# A minibinder interface on RuvA

The target was RuvA from Spirochaetaceae, a subunit of the Holliday junction branch migration complex. All structures and binding outcomes here were computed, and none was measured in an assay.

Target sequence: MFHSLTGRISGHQFPFLFLETGGIEWELEVSAATFQASLAAERSEPVRLLVYLQTREDLLKLFGFWTDSERQAFLQLITVPGIGPRQALKILSGTTVTQLTQFLEEEDLSSLTRIPGLGTKTAQKMILQLKGHLVREEPSGKASSPAPAGPLEELATALVDMGYDKGAVRKVLDRLYGELKSLSPPDGESSRKGSASAVTDQQEQELFRRAIRELSS

Starting design, a 93-residue minibinder: SRRRFRRRSGMTRRERIIEIILILIDMYDWYGEDYDDDDYEMTAEQMATLLRNFGIDEEDIEDVLRELEKHLGKMGPDRRVNKSQLESLLESL

Backbone model:
């Protein structure tokens, strides 16, 4: 439901951030890494924090994230029996998302149990629940990850299914998409859907055609 | 009244160590919120990991751990530290 809040950081009190939007001050519980990132950004510039709303019979609670990678790891962690939102933040405060992903893929129980707040039984449950489901971002040193999911992801999958190299497909699609966006697409068409559709079927077909031409040369 | 670490011009080594110990105490309160009477404990490696992720420089982390070792004795990899021991170190500084 709630995905993000954009506003100005109005206060810090570990583990909480306070974010002001239009006269409302939101309290968000965060990881140590997100807390530290927010301290560096305190200089009155607006920030966009990703959020998770926990609903319980008698309580609403917001959790905040500086990066999408951290939010995605959090969402996966809370699917594990015995890991609630606060426990997930504690785990993410004791490791990086990259390291956590690596430990789970390698089934490295020893490294998992050294993470503060993570016991052996919970670490075993994490391996069982999360190995094979951490597909969003494999180990990457930098945030120079591929473009977000959407029309390009469907095109990339189709081209890889045709036998083209995944790395080459990604490079070609990213470049062609950038070229297409710099050529302001015509507006006033396809309004029948009414939703915020960014790319028309015609544009997708053109991207597909150009990508095949380049990958085949 | 809330304290947060930010290395400032003119801070002494002692002042930095005290600030970091206060941050650690906040972390103990958070991680140990469901524990009683100092049952929650951390190893030196766990404390260092949390401080590093909180953005504390390695030099300052090493300083805090050296002071902790001077106060409590040898810190082997399995040695666990509770909140009262951190508070005791704080009082000695």

Binder helix 1 placed W30 among target F14, P15, L89, K90 and S93, with hydrogen bonds to target E29 and K90. Beside it, binder Y31 lay against target K90, P116 and G117, and binder E33 formed salt bridges with target R86 and K90. Binder helix 2 ran past target P116, G94 and S93, bringing its F54 against target F14 and F35. The binder's N-terminal loop reached target H12, Q13 and L39.

Each mutant was compared with the parent sequence, meaning the best design at that point. Edits always refer to binder positions.

## Helix 1 and the surrounding contacts

For W30D, the predicted binding call was weaker than the parent sequence. The aspartate formed salt bridges with target R86 and K90, but gave up the indole's broad nonpolar contact and its hydrogen bond to target E29. The binder shifted, and its E33 lost the bridge to target K90. Complementary charge apparently could not replace a large ring here.

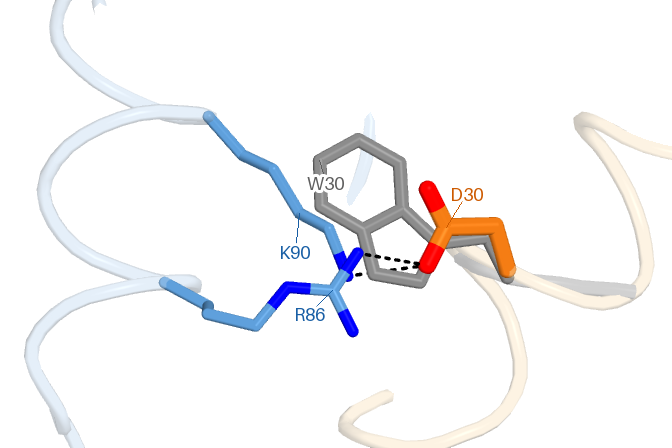
W30D near target R86 and K90, with the old binder laid onto the new pose; close-ups show the old side chain in gray, the new in orange and target residues in blue. These views use one predicted model apiece and draw its polar contacts as dashes; some don't hold up in repeat predictions, and the text doesn't count them.

Predicted affinity after E45Q and F54Y, both in helix 2, was reduced. Binder position 45 only grazed target R114 in either form, and Y54 kept the contacts with target F14 and F35. A hydroxyl in a nonpolar site or the lost negative charge could have been costly, but the contacts did not settle it.

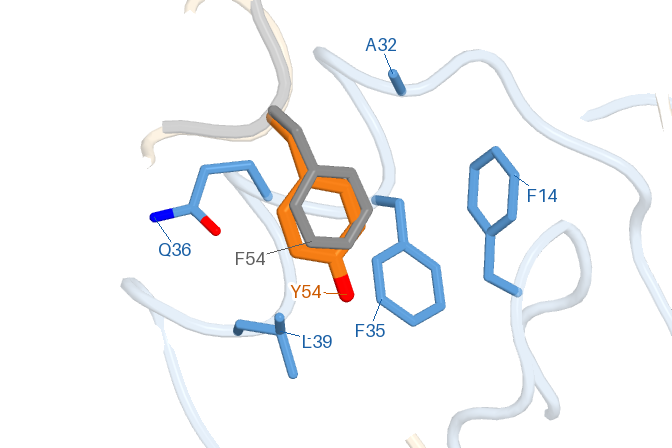
F54Y beside target F14, A32, F35, Q36 and L39.

Relative to the parent sequence, M27V seemed to favor complex formation in the model. The shorter helix 1 side chain actually made less contact with target F14, while binder F5 gained contact with target F35 and binder R2 replaced R4 against target L39. The smaller residue may have let its neighbors settle better. This mutant became the parent sequence.

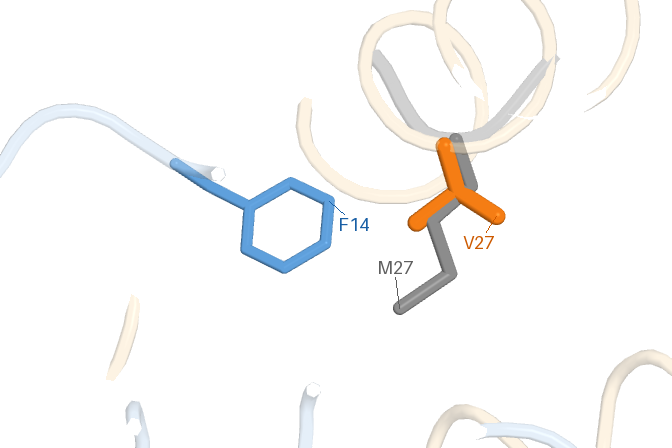
M27V next to target F14.

E33A against the parent sequence gave the predicted advantage to the parent. Alanine in the loop after helix 1 removed the salt bridges to target R86 and K90. Binder D34 picked up a bridge to target K90, but this evidently did not make up for an acid that reached both basic residues.

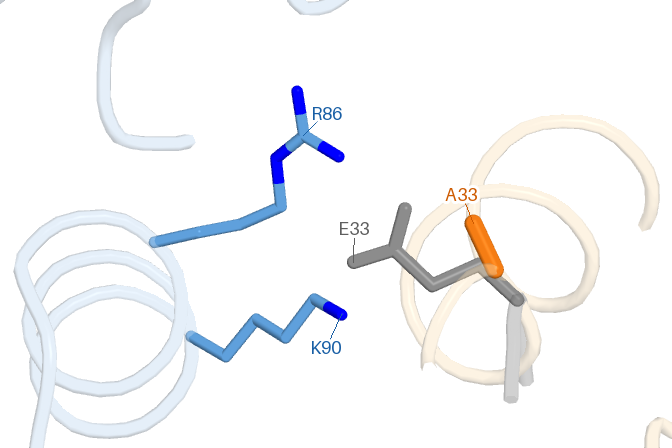
E33A with target R86 and K90.

## The N-terminal loop and its neighbors

For binding to the target, F5Y with F54L was predicted to be beneficial. Binder Y5 kept the contacts with target F35 and L39, added target H12, and hydrogen-bonded to target Q13 and the F14 backbone. Binder L54 met the same target F14, A32 and F35 as the phenylalanine had. The new hydrogen bonds offered a plausible explanation, although neither edit was tested alone. Both were carried forward.

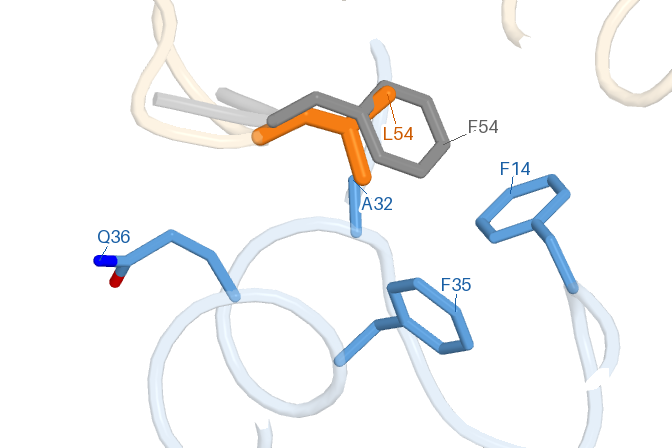
F54L among target F14, A32, F35 and Q36.

Once Y5Q and M42L were introduced, the design became a weaker binder in the prediction. Glutamine held none of the tyrosine's contacts, suggesting that hydrogen-bonding ability was of little use without a ring to seat it. Binder L42, in a loop, made firmer contact with target P116, while binder Y31 lost a hydrogen bond to the target G94 backbone.

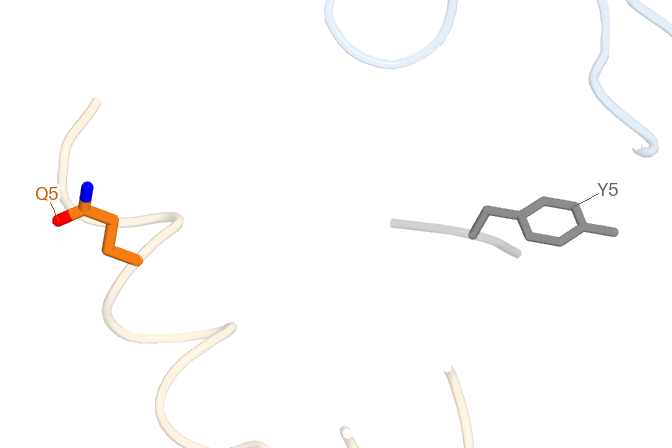
Y5Q, with the old binder laid onto the new pose and no target residue close enough to draw.

With Y5W and V27M, the computed binding call was weaker. Tryptophan lay against target F14, F35 and L39 but lacked the tyrosine's hydrogen bonds. The restored methionine touched target F14 and A32, yet binder W30 lost its bond to target E29 and binder L50 left target S93 and G94. Extra bulk may have crowded the interface, though the two edits could not be separated.

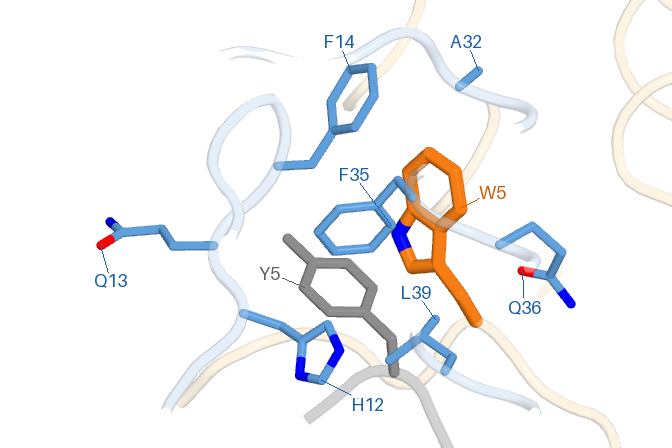
Y5W with target H12, Q13, F14, A32, F35, Q36 and L39.

Predicted affinity after S1T and Y40I was sharply reduced. Both loop positions were peripheral: binder residue 1 brushed target Q13 before and after, while Y40 brushed target P116 and G117 and isoleucine only the latter. Elsewhere, binder E33 lost its bridge to target K90, and binder N53 its bond to the target T95 backbone. The edited residues' own contacts did not explain so large a drop.

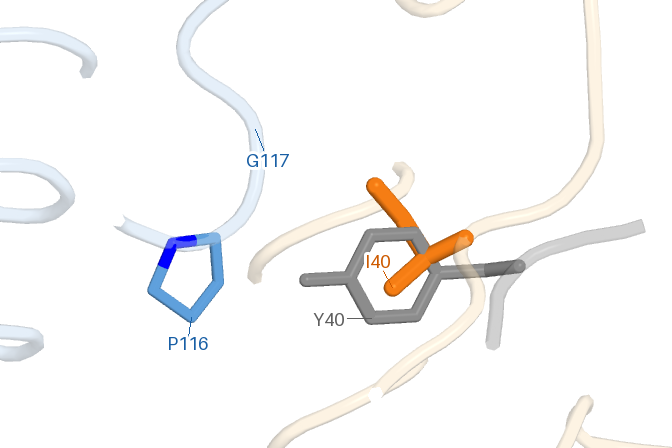
Y40I near target P116 and G117.

Relative to the parent sequence, R2K with L50K seemed to strongly disfavor complex formation in the model. Binder R2 had rested against target F18 and paired with target E25, whereas lysine met target Q13 instead. In helix 2, K50 lost the leucine's contact with target S93 and G94, perhaps because a charge was poorly accommodated there. The binder shifted, and its Y31 lost the backbone bonds to target K90 and G94.

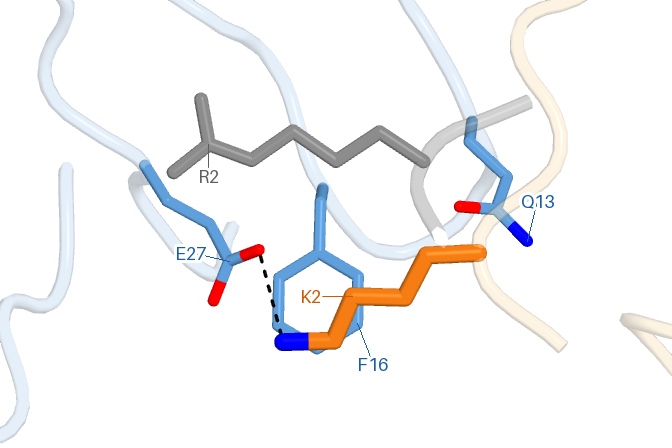
R2K with target Q13, F16 and E27, the old binder laid onto the new pose.

S1T with R6I, against the parent sequence, was a predicted tie, and neither edit was kept. Binder position 1 still skimmed target Q13, and position 6 went from light contact with target L39 and A41 to L39 alone. Since S1T was tolerated here, Y40I became the likelier cause of the earlier drop.

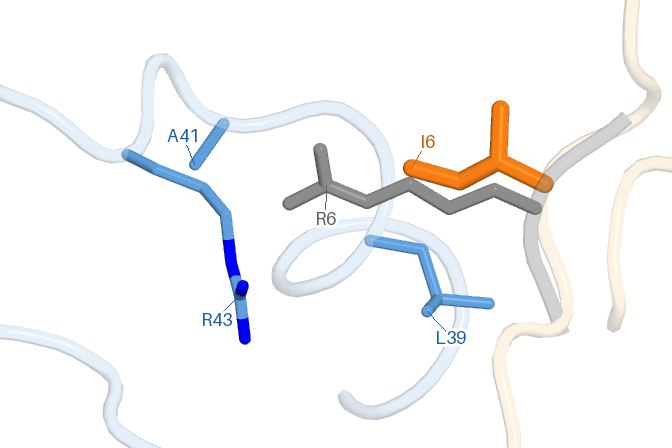
R6I near target L39, A41 and R43.

## Around target S93 and G94

For binding to the target, Y31W was predicted to be highly detrimental. The helix 1 tyrosine had hydrogen-bonded to the backbone of target K90 and G94 while lying against K90 and P116. The mutant yielded no reliable model of the complex, so its contacts were unknown. A larger ring without the hydroxyl probably fitted this site poorly.

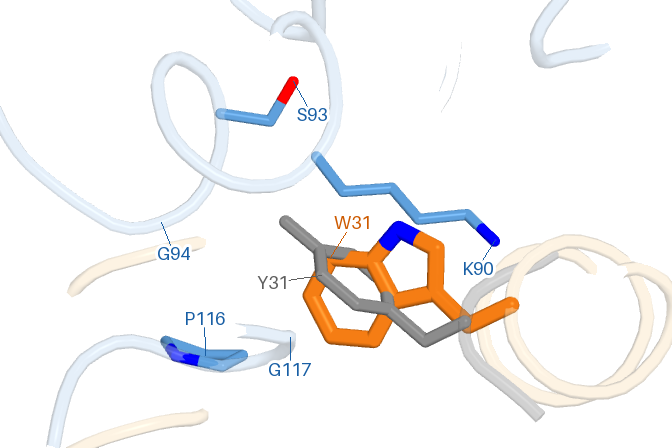
Y31W laid onto the earlier design's pose, with target K90, S93, G94, P116 and G117.

Once Y5A and L50M were introduced, the design became a much weaker predicted binder. Alanine lost everything the tyrosine had held, and methionine kept contact with target S93 but not G94. Binder Y31 and N53 also lost their bonds to the backbone of target G94 and T95, respectively. Either edit may have loosened the fit.

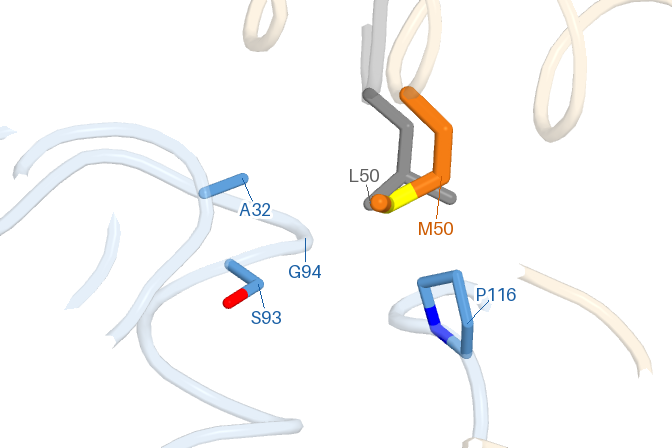
L50M with target A32, S93, G94 and P116.

For S1A with Y40M, the predicted binding call was far weaker. Alanine lost the faint contact with target Q13, and methionine only skimmed target G117. Binder Y31 lost its bond to target G94, and the bridge from binder E33 to target K90 disappeared, as it had with Y40I. Binder Y40 may therefore have supported the neighboring interface residues indirectly.

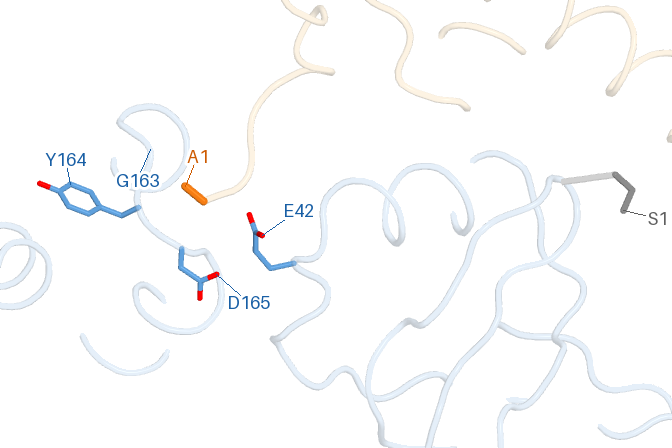
S1A with target E42, G163, Y164 and D165, the old binder laid onto the new pose.

Expected affinity after L50Y and N53Q was greatly reduced, and the mutant could not be placed on the target with confidence. In the parent sequence, binder L50 sat against target S93 and G94, and binder N53 hydrogen-bonded to the backbone of target S93 and T95. Both edits lengthened side chains where helix 2 approached the target's main chain, which may have left too little room.

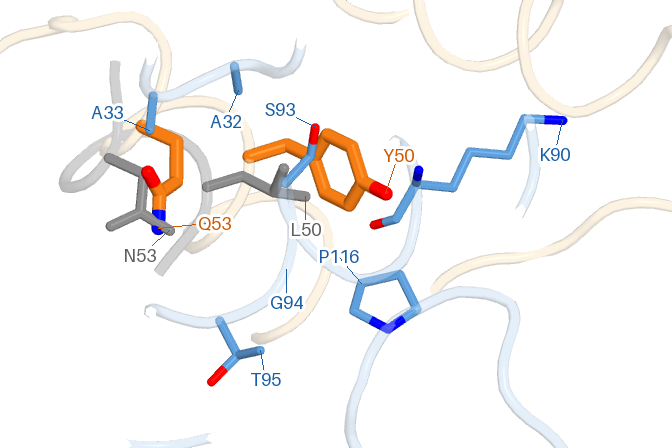
N53Q and L50Y with target A32, A33, K90, S93, G94, T95 and P116.

## Loop contacts and the binder's framework

Relative to the parent sequence, R2Y with Y31R seemed to strongly disfavor complex formation, and no dependable bound structure was predicted. Tyrosine could not reproduce binder R2's salt bridge to target E25. Arginine at binder position 31 removed the ring and would have put positive charge near target K90. Y31W had already shown that position to be sensitive, but the share due to R2Y was unknown.

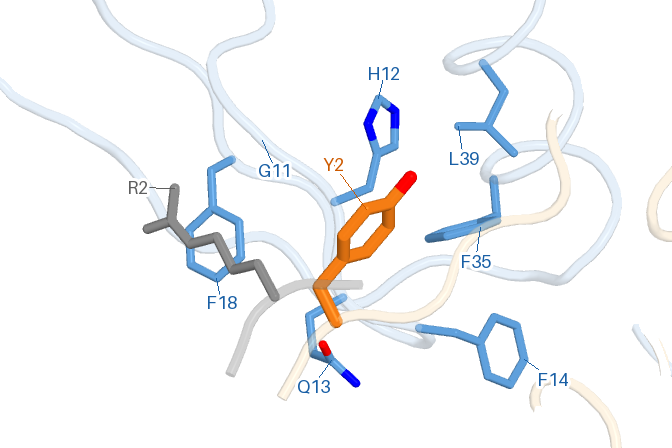
R2Y laid onto the earlier design's pose, with target G11, H12, Q13, F14, F18, F35 and L39.

D36N with V64F, against the parent sequence, gave the predicted advantage to the mutant. Neither the binder's loop position 36 nor its helix 3 position 64 held a steady target contact before or after. Binder R3 did gain a backbone-to-backbone hydrogen bond with target H12. An effect on the binder's own shape or charge was possible, but the contacts did not reveal the cause. Both edits entered the parent sequence.

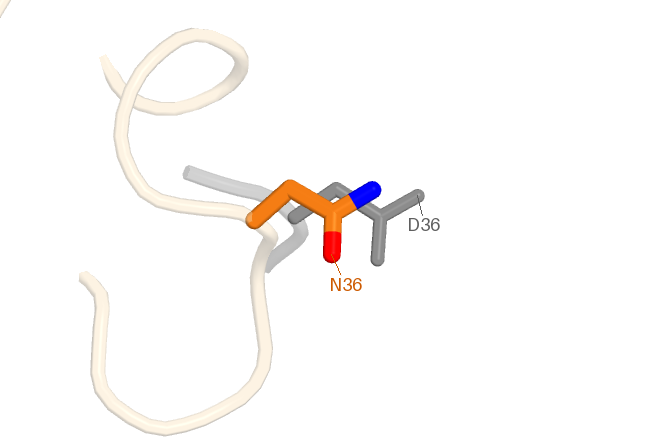
D36N, with no target residue close enough to draw.

For binding to the target, E33P with E91D was predicted to be severely detrimental, leaving no trustworthy model of the complex. Proline removed the acid that had paired with target R86 and K90, and may also have distorted the loop. Binder E91, in helix 4, had no steady target contact, making E33P the likelier cause.

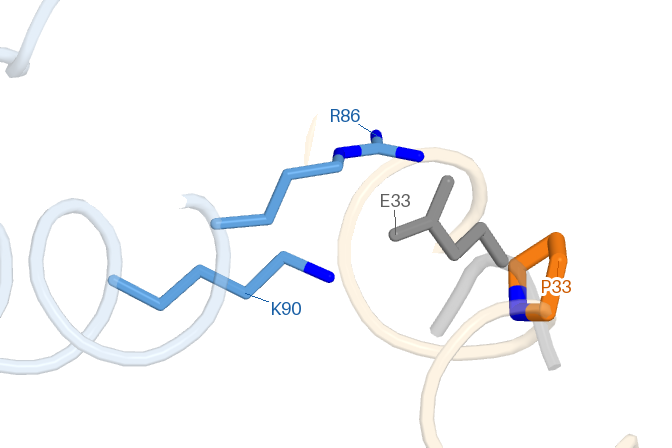
E33P with target R86 and K90.

## What the predictions favor

The best design carried F5Y, M27V, D36N, F54L and V64F. It was predicted to bind far better than the starting design, with a confidently modelled interface.

Final sequence: SRRRYRRRSGMTRRERIIEIILILIDVYDWYGEDYNDDDYEMTAEQMATLLRNLGIDEEDIEDFLRELEKHLGKMGPDRRVNKSQLESLLESL

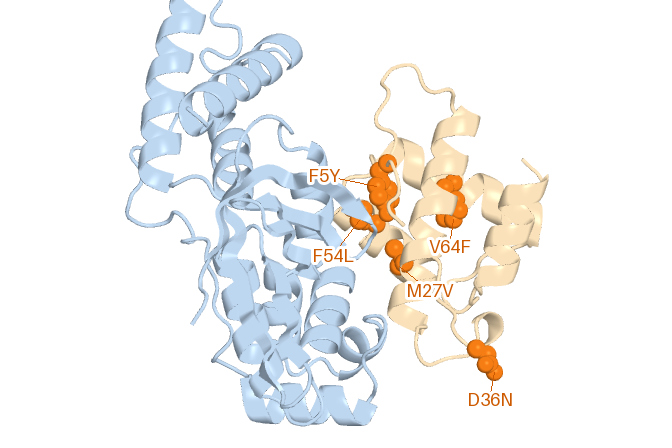
The final complex, with the target in pale blue, the binder in pale orange and side chains changed from the start as orange spheres.

The predictions favored binder aromatics that combined nonpolar contact with hydrogen bonding: W30 between target F14 and K90, Y31 at the backbone of target K90 and G94, and Y5 between target Q13 and F35. Target R86 and K90 called for an acid at binder position 33. Valine was preferred to methionine at binder position 27, beside target F14.

With less certainty, because those edits came in pairs, the models favored binder L50 and N53 along target S93 to T95, binder L54 against target F14 and F35, and binder R2 at target E25. Binder Y40 appeared worth keeping despite its light contact, while positions 1 and 6 showed some tolerance.

The changes to avoid, on these predictions, were trading the W30 ring for charge, replacing either interface tyrosine even with tryptophan, removing the acid at 33, and adding bulk or charge where the binder met target S93 and G94.